Researcher: The target is a secreted protein: MAQPTQQPHIVVHSPALDGSRRVTAGDETLGIASHVDDVAEFLRLADLYVTDVAESDLIEWQGGGPDDWPGLSEHHESHGAHEA

The starting nanobody, numbered sequentially along its chain, is: QVQLVESGGGLVQAGGSLRLSCAASGRISDLNVFGWYRQAPGKQRELVAAILLVGATNYGDFVKGRFTISRGNAKNTVYLQMNSLSVEDTAVYYCAAAEVTPDQWRSLRPSDMQYWGQGTQVTVSS

Modeller: All structures and outcomes here are computed predictions, with no measurements behind them.

Researcher: The starting binder has no reliable pose. How would it fare with Ser29→Leu in CDR1 and Val54→Met in CDR2?

Modeller: Likely worse. The pose stays uncertain, so contacts cannot explain why. The start remains the working design.

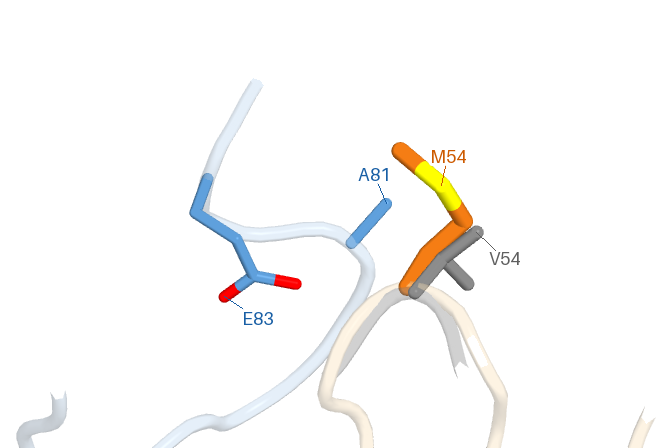
Val54→Met, with the old binder overlaid on the new pose: old side chain gray, new orange, and target Ala81 and Glu83 blue. The close-ups each come from a single predicted structure, whose polar contacts are dashed; the description keeps to bonds found in a majority of the models.

Researcher: Is a design with Asp30→Ser in CDR1 and Thr101→Ala in CDR3 a poorer binder?

Modeller: Yes, it is predicted to be poorer, again with no dependable pose to interpret.

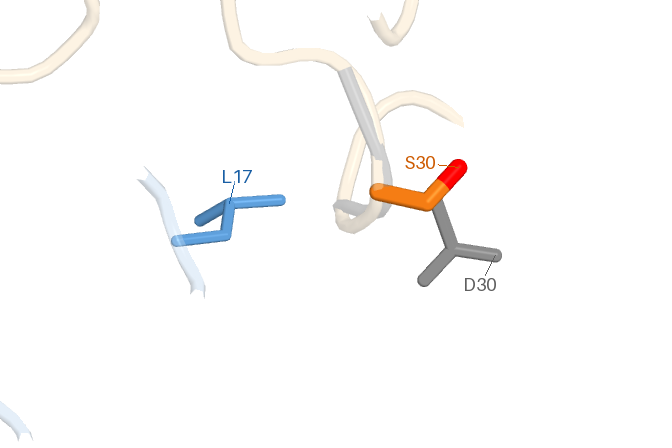
Asp30→Ser near target Leu17, with the old binder overlaid on the new pose.

Researcher: Will the target be bound less tightly after Leu53→Thr in CDR2 and Pro102→Ile in CDR3?

Modeller: No, far more tightly in the predictions, and this becomes the working design. Thr53 hydrogen-bonds to the backbone of target Thr29, while Ile102 rests against the target's helical Asp38, Glu41 and Phe42. Either the polar anchor or the nonpolar packing could settle the pose.

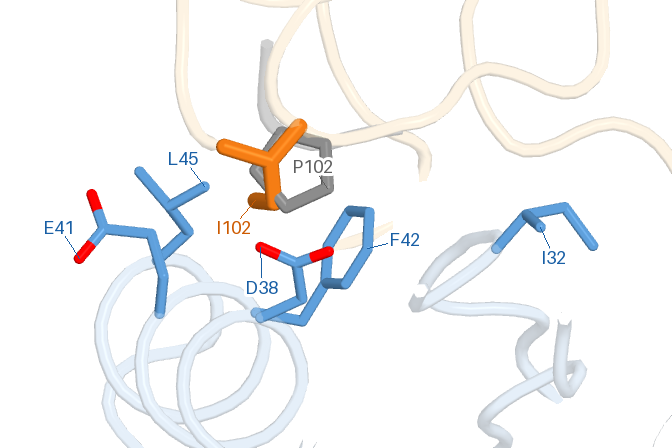
Pro102→Ile beside target Asp38, Glu41 and Phe42.

Researcher: In CDR3, Ala98 makes no lasting contact, while Glu99 forms a salt bridge with target Arg22 and touches target Ile32. Is Ala98→Gly with Glu99→Leu predicted to be better?

Modeller: Yes, predicted better, and both carry forward. Gly98 stays out of contact, and Leu99 lies against target Gly31 and Ile32. Nonpolar cover may suit this strand more than the salt bridge does.

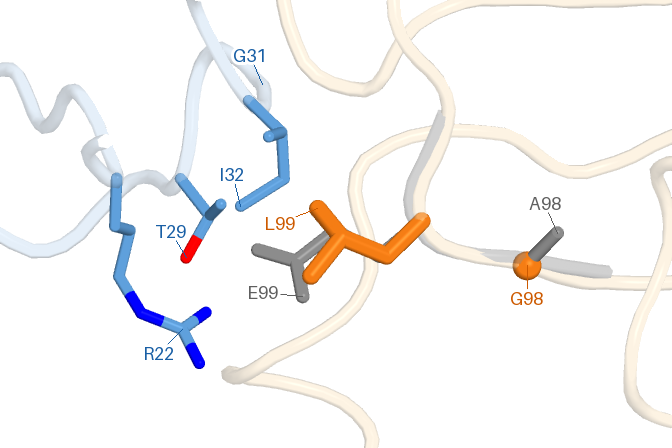
Glu99→Leu and Ala98→Gly with target Arg22, Gly31 and Ile32.

Researcher: Asp30 grazes target Arg22 and Thr29, and CDR3's Asp103 grazes target His76. What do Asp30→Ala and Asp103→Thr do?

Modeller: They leave predicted binding about unchanged, so the working design stands. Ala30 brushes target Thr29 and Thr103 has no stable partner, suggesting neither acidic side chain contributes much.

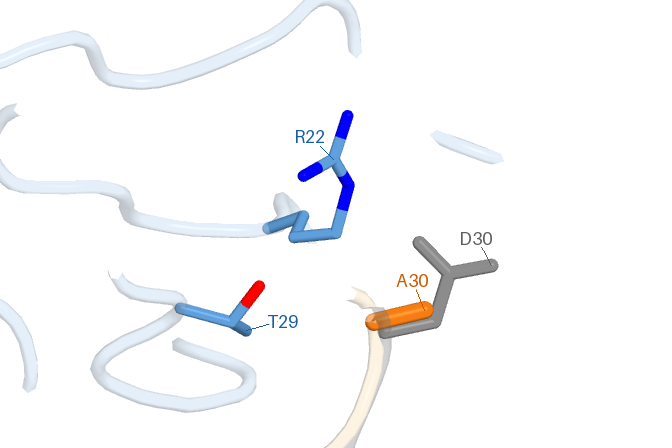
Asp30→Ala near target Arg22 and Thr29.

Researcher: Val54 meets target Leu30 and Ala46, and Ile102 meets target Asp38, Glu41 and Phe42. How would Val54→Leu with Ile102→Val fare?

Modeller: Likely better, and both are kept. Each retains its partners, while binder Thr53 gains packing against target Glu28 and binder Arg71 loses its salt bridge to that residue. Leucine may fill its nonpolar site more fully, though its effect is not isolated.

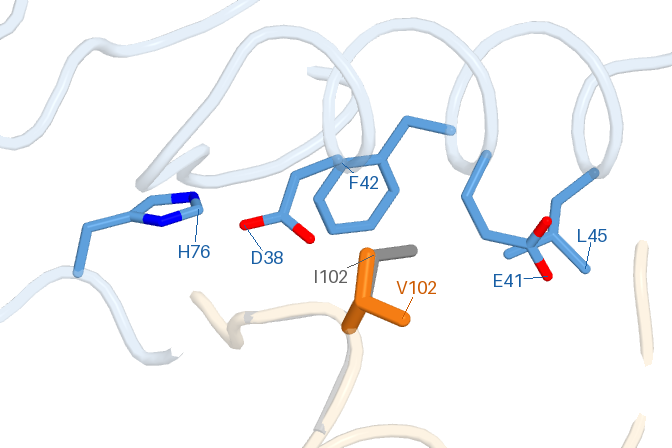
Ile102→Val beside target Asp38, Glu41 and Phe42.

Researcher: Binder Ser29 has a backbone hydrogen bond to target Thr29, which binder Leu31 skims. Leu54 touches target Leu30 and Ala46, and CDR3's Arg106 pairs with target Glu41. Do Ser29→Thr, Leu31→Ile, Leu54→Trp and Arg106→Gln make a poorer binder?

Modeller: Yes, a far poorer one is predicted. The CDR1 contacts persist and Trp54 adds target Thr29, Phe42 and Leu45, but the salt bridge disappears, as does Thr53's packing against target Glu28. The lost charge pair or tryptophan's bulk may be responsible.

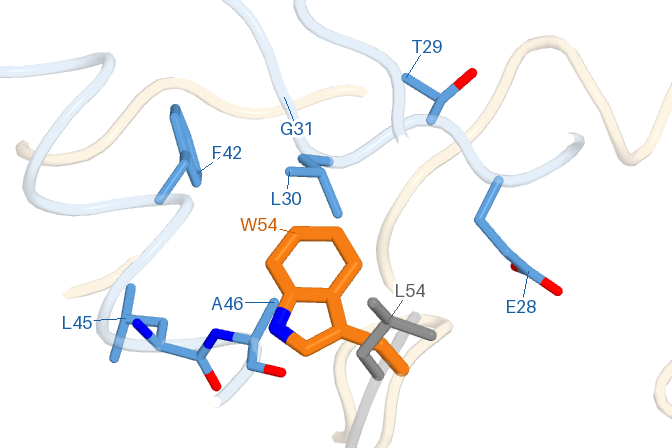
Leu54→Trp among target Thr29, Leu30, Phe42, Leu45 and Ala46.

Researcher: Leu54 still meets target Leu30 and Ala46, Gly98 has no partner, Leu99 covers target Gly31 and Ile32, and Val102 sits on the target helix. Is a design with Leu54→Tyr, Gly98→Ala, Leu99→Val and Val102→Ile predicted to be better?

Modeller: Yes, predicted better, and it becomes the working design. Tyr54 additionally reaches target Ala25, while contacts at the other three positions are unchanged. The ring plausibly spans strand and helix better, but cannot take sole credit.

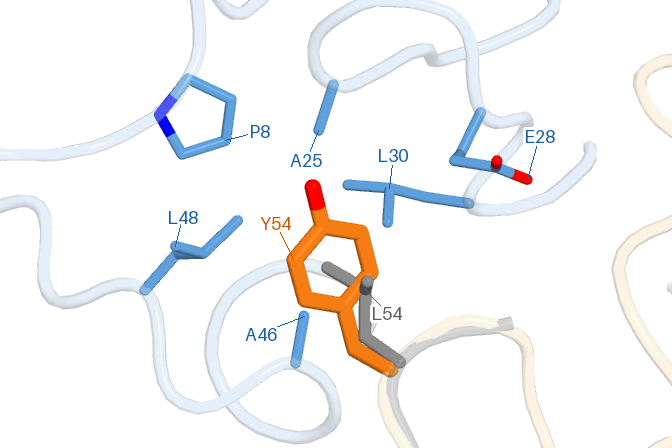
Leu54→Tyr among target Ala25, Leu30 and Ala46.

Researcher: Ala98 is out of contact and Val99 covers target Gly31 and Ile32. What does reverting them, Ala98→Gly and Val99→Leu, do?

Modeller: It impairs predicted binding, so the alanine and valine pair stays. The contacts are the same and do not explain this. Alanine and beta-branched valine may hold the loop in shape better than flexible glycine and leucine.

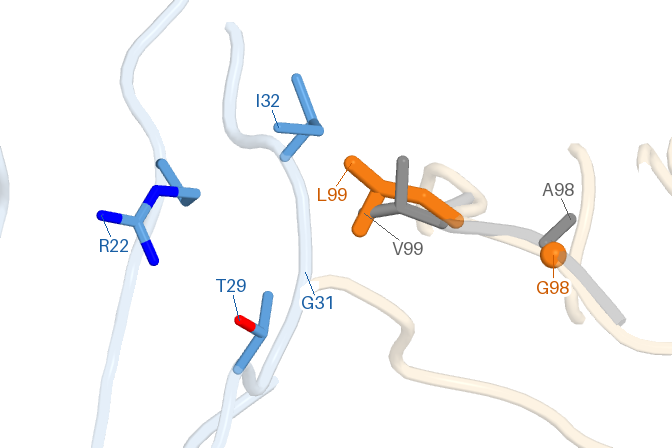
Val99→Leu and Ala98→Gly with target Gly31 and Ile32.

Researcher: Tyr54 touches target Ala25, Leu30 and Ala46, while Asn58, also in CDR2, has no regular partner. How would Tyr54→Thr with Asn58→Lys fare?

Modeller: Likely worse than the working design. Thr54 reaches only target Ala46, Lys58 finds no partner, and Thr53 stops packing against target Glu28. Threonine is probably too short to replace the ring.

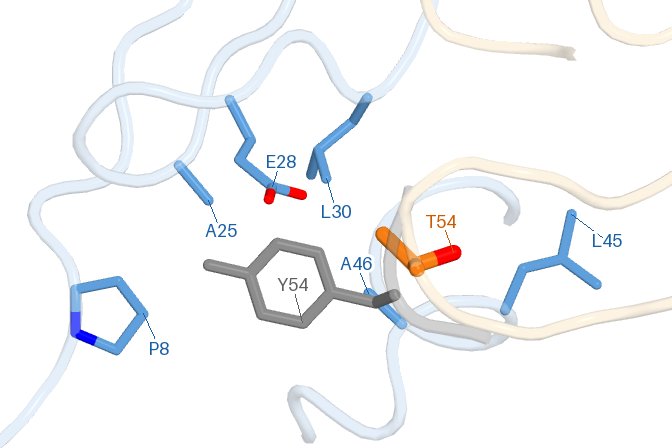
Tyr54→Thr near target Ala25, Leu30 and Ala46.

Researcher: CDR1's Asn32 lies along target Thr29, Leu30 and Gly31, hydrogen-bonding to the Leu30 backbone. Binder Asp103 now has no steady contact. Do Asn32→Thr and Asp103→Lys make a poorer binder?

Modeller: Yes, poorer by prediction. Thr32 loses that bond and target Gly31, while Lys103 only brushes target Glu77. Binder Ser29 and Thr53 each lose a hydrogen bond to target Thr29. Thr53 trades packing for a hydrogen bond at target Glu28, and Tyr54 gains a bond to the target Leu30 backbone and contact with Leu45. The rearranged network apparently fails to compensate.

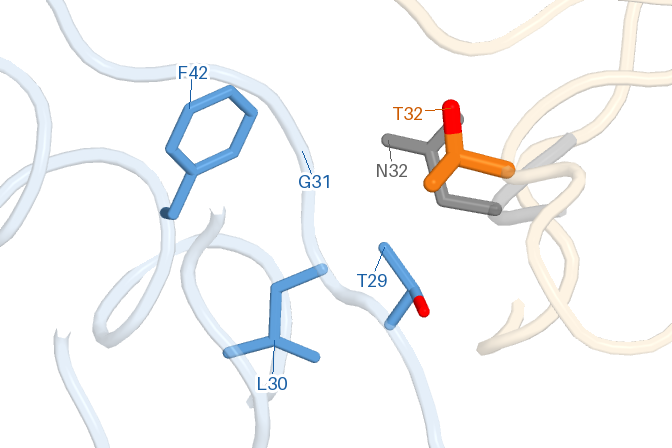
Asn32→Thr beside target Thr29, Leu30 and Gly31.

Researcher: Asp30's backbone now bonds to target Arg22, and Leu31 skims target Thr29. Will the target be bound less tightly after Asp30→Lys and Leu31→Ser?

Modeller: Yes, less tightly, as modelled. Lys30 instead hydrogen-bonds to target Thr29 and the Asp27 backbone, and Ser31 loses contact. A positive charge near target Arg22 may be unfavorable, or leucine may help shape the loop.

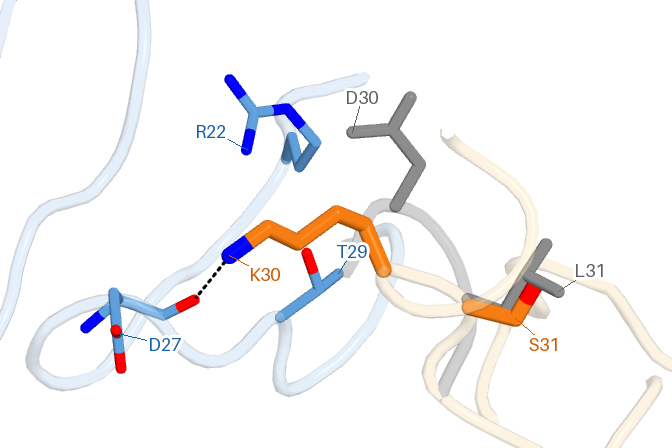
Asp30→Lys and Leu31→Ser with target Arg22, Asp27 and Thr29.

Researcher: Binder Asn32 bonds to the target Leu30 backbone, and CDR3's Val100 pairs backbone to backbone with target Ile32. Is Asn32→Ile with Val100→Tyr predicted to be better?

Modeller: No, predicted far worse, with no reliable pose. Isoleucine cannot make asparagine's side-chain hydrogen bond, and tyrosine might crowd the backbone pairing.

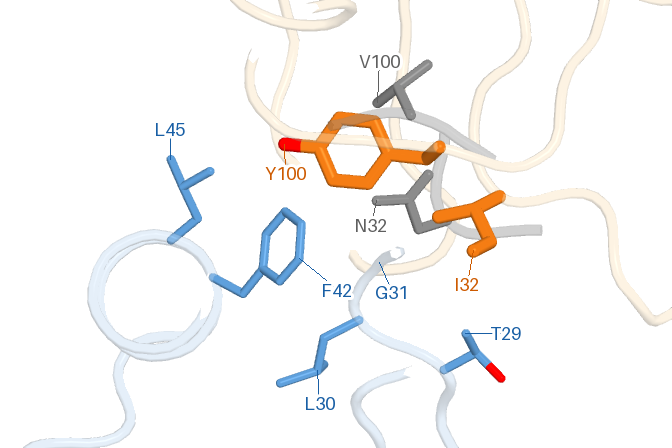
Val100→Tyr and Asn32→Ile with target Leu30, Gly31 and Phe42.

Researcher: Leu31 lightly touches target Thr29, and CDR2's Leu52 leans on target Leu45. What do Leu31→His and Leu52→Asp do?

Modeller: They severely impair predicted binding, and the pose becomes uncertain. One likely cost is placing a charged aspartate, which prefers water, against the target's leucine.

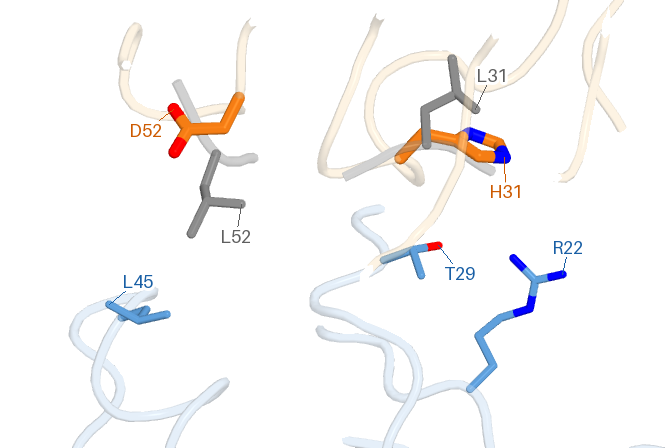
Leu52→Asp and Leu31→His with target Arg22, Thr29 and Leu45.

Researcher: Val99 covers target Gly31 and Ile32, and CDR3's Trp105 grazes target Leu45. How would Val99→Lys with Trp105→Tyr fare?

Modeller: Likely far worse, without a trustworthy pose. Lysine may be ill suited to a nonpolar patch near target Arg22, though losing tryptophan could also matter.

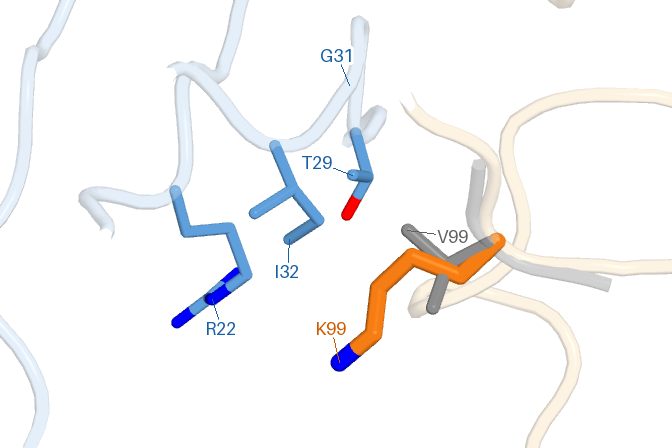
Val99→Lys near target Arg22, Gly31 and Ile32.

Researcher: Tyr54 spans target Ala25, Leu30 and Ala46, Val100 bonds to target Ile32, Ile102 sits on the target helix, and Asp103 is free. Do Tyr54→Val, Val100→Ile, Ile102→Leu and Asp103→Ser make a poorer binder?

Modeller: Yes, a poorer one is expected. Val54 touches only target Leu45 and Ala46. Contacts at the other three positions are unchanged, but Arg106 loses its salt bridge to target Glu41. That loss and the missing ring may both contribute.

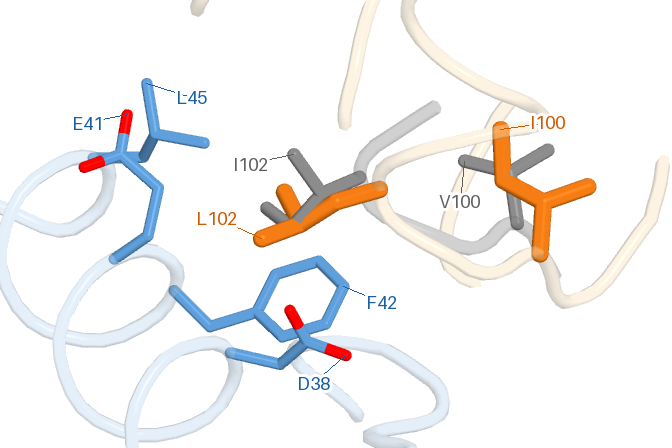
Ile102→Leu and Val100→Ile with target Asp38, Glu41 and Phe42.

Researcher: From those same contacts, will the target be bound less tightly after Tyr54→Thr and Ile102→Leu?

Modeller: Yes, less tightly in the model. Leu102 keeps target Asp38, Glu41 and Phe42, whereas Thr54 again reaches only target Ala46. That points toward position 54 without clearing the leucine.

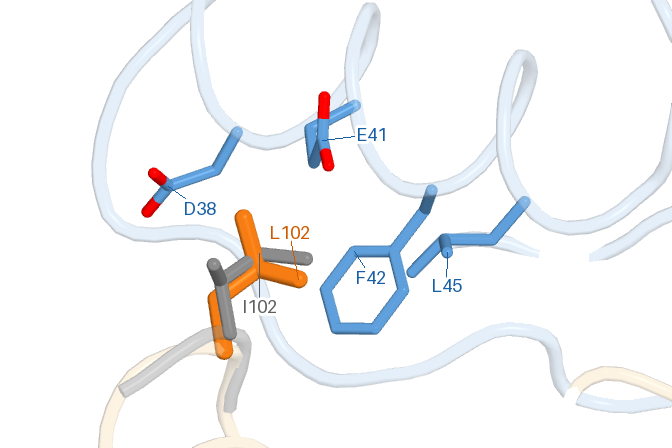
Ile102→Leu beside target Asp38, Glu41 and Phe42.

Researcher: With Tyr54 on target Ala25, Leu30 and Ala46, and Trp105 just reaching target Leu45, is Tyr54→Lys with Trp105→Phe predicted to be better?

Modeller: No, predicted far worse. Lys54 gains a salt bridge with target Glu28 but loses Ala25, Phe105 has no lasting contact, and Ile102 loses target Asp38. The charge pair may not replace the ring's packing, and tryptophan may support CDR3's shape.

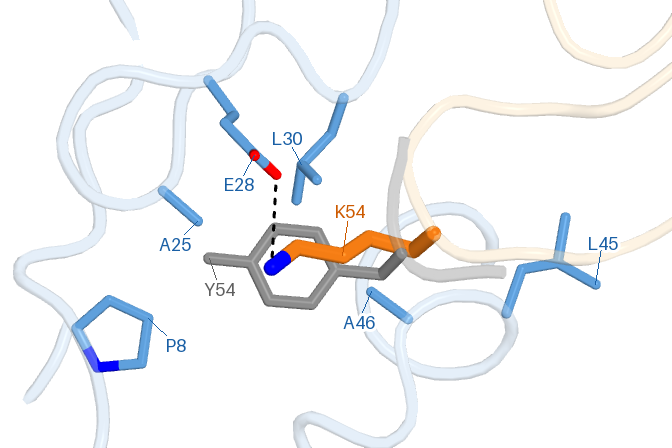
Tyr54→Lys among target Ala25, Glu28, Leu30 and Ala46.

Researcher: Which design is best overall?

Modeller: The one carrying Leu53→Thr, Val54→Tyr, Glu99→Val and Pro102→Ile, with a confident interface and far better predicted binding than the start: QVQLVESGGGLVQAGGSLRLSCAASGRISDLNVFGWYRQAPGKQRELVAAILTYGATNYGDFVKGRFTISRGNAKNTVYLQMNSLSVEDTAVYYCAAAVVTIDQWRSLRPSDMQYWGQGTQVTVSS

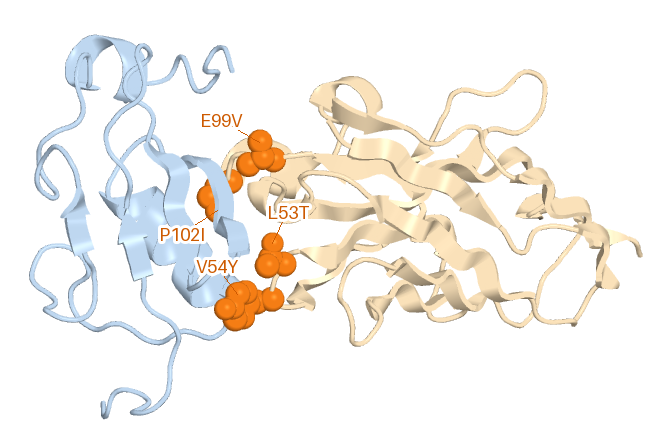
The whole complex, target pale blue and binder pale orange, with side chains that differ from the start as orange spheres.

Researcher: What does this target want from a binder?

Modeller: The predictions favor hydrogen bonds along the target's strand backbone: binder Ser29 and Thr53 to target Thr29, binder Asn32 to target Leu30, and binder Val100 to target Ile32.

Around these, they favor fitted packing: Tyr54 across target Ala25, Leu30 and Ala46, Leu52 against target Leu45, compact Val99 over target Gly31 and Ile32, and a branched nonpolar residue at 102 on the target helix, where Arg106 pairs with target Glu41.

They disfavor designs with charge at binder positions 52, 54 or 99, a small residue or tryptophan at 54, or replacements for Asn32, Trp105 or Arg106. Because the mutations come in groups, each single-position preference remains an inference.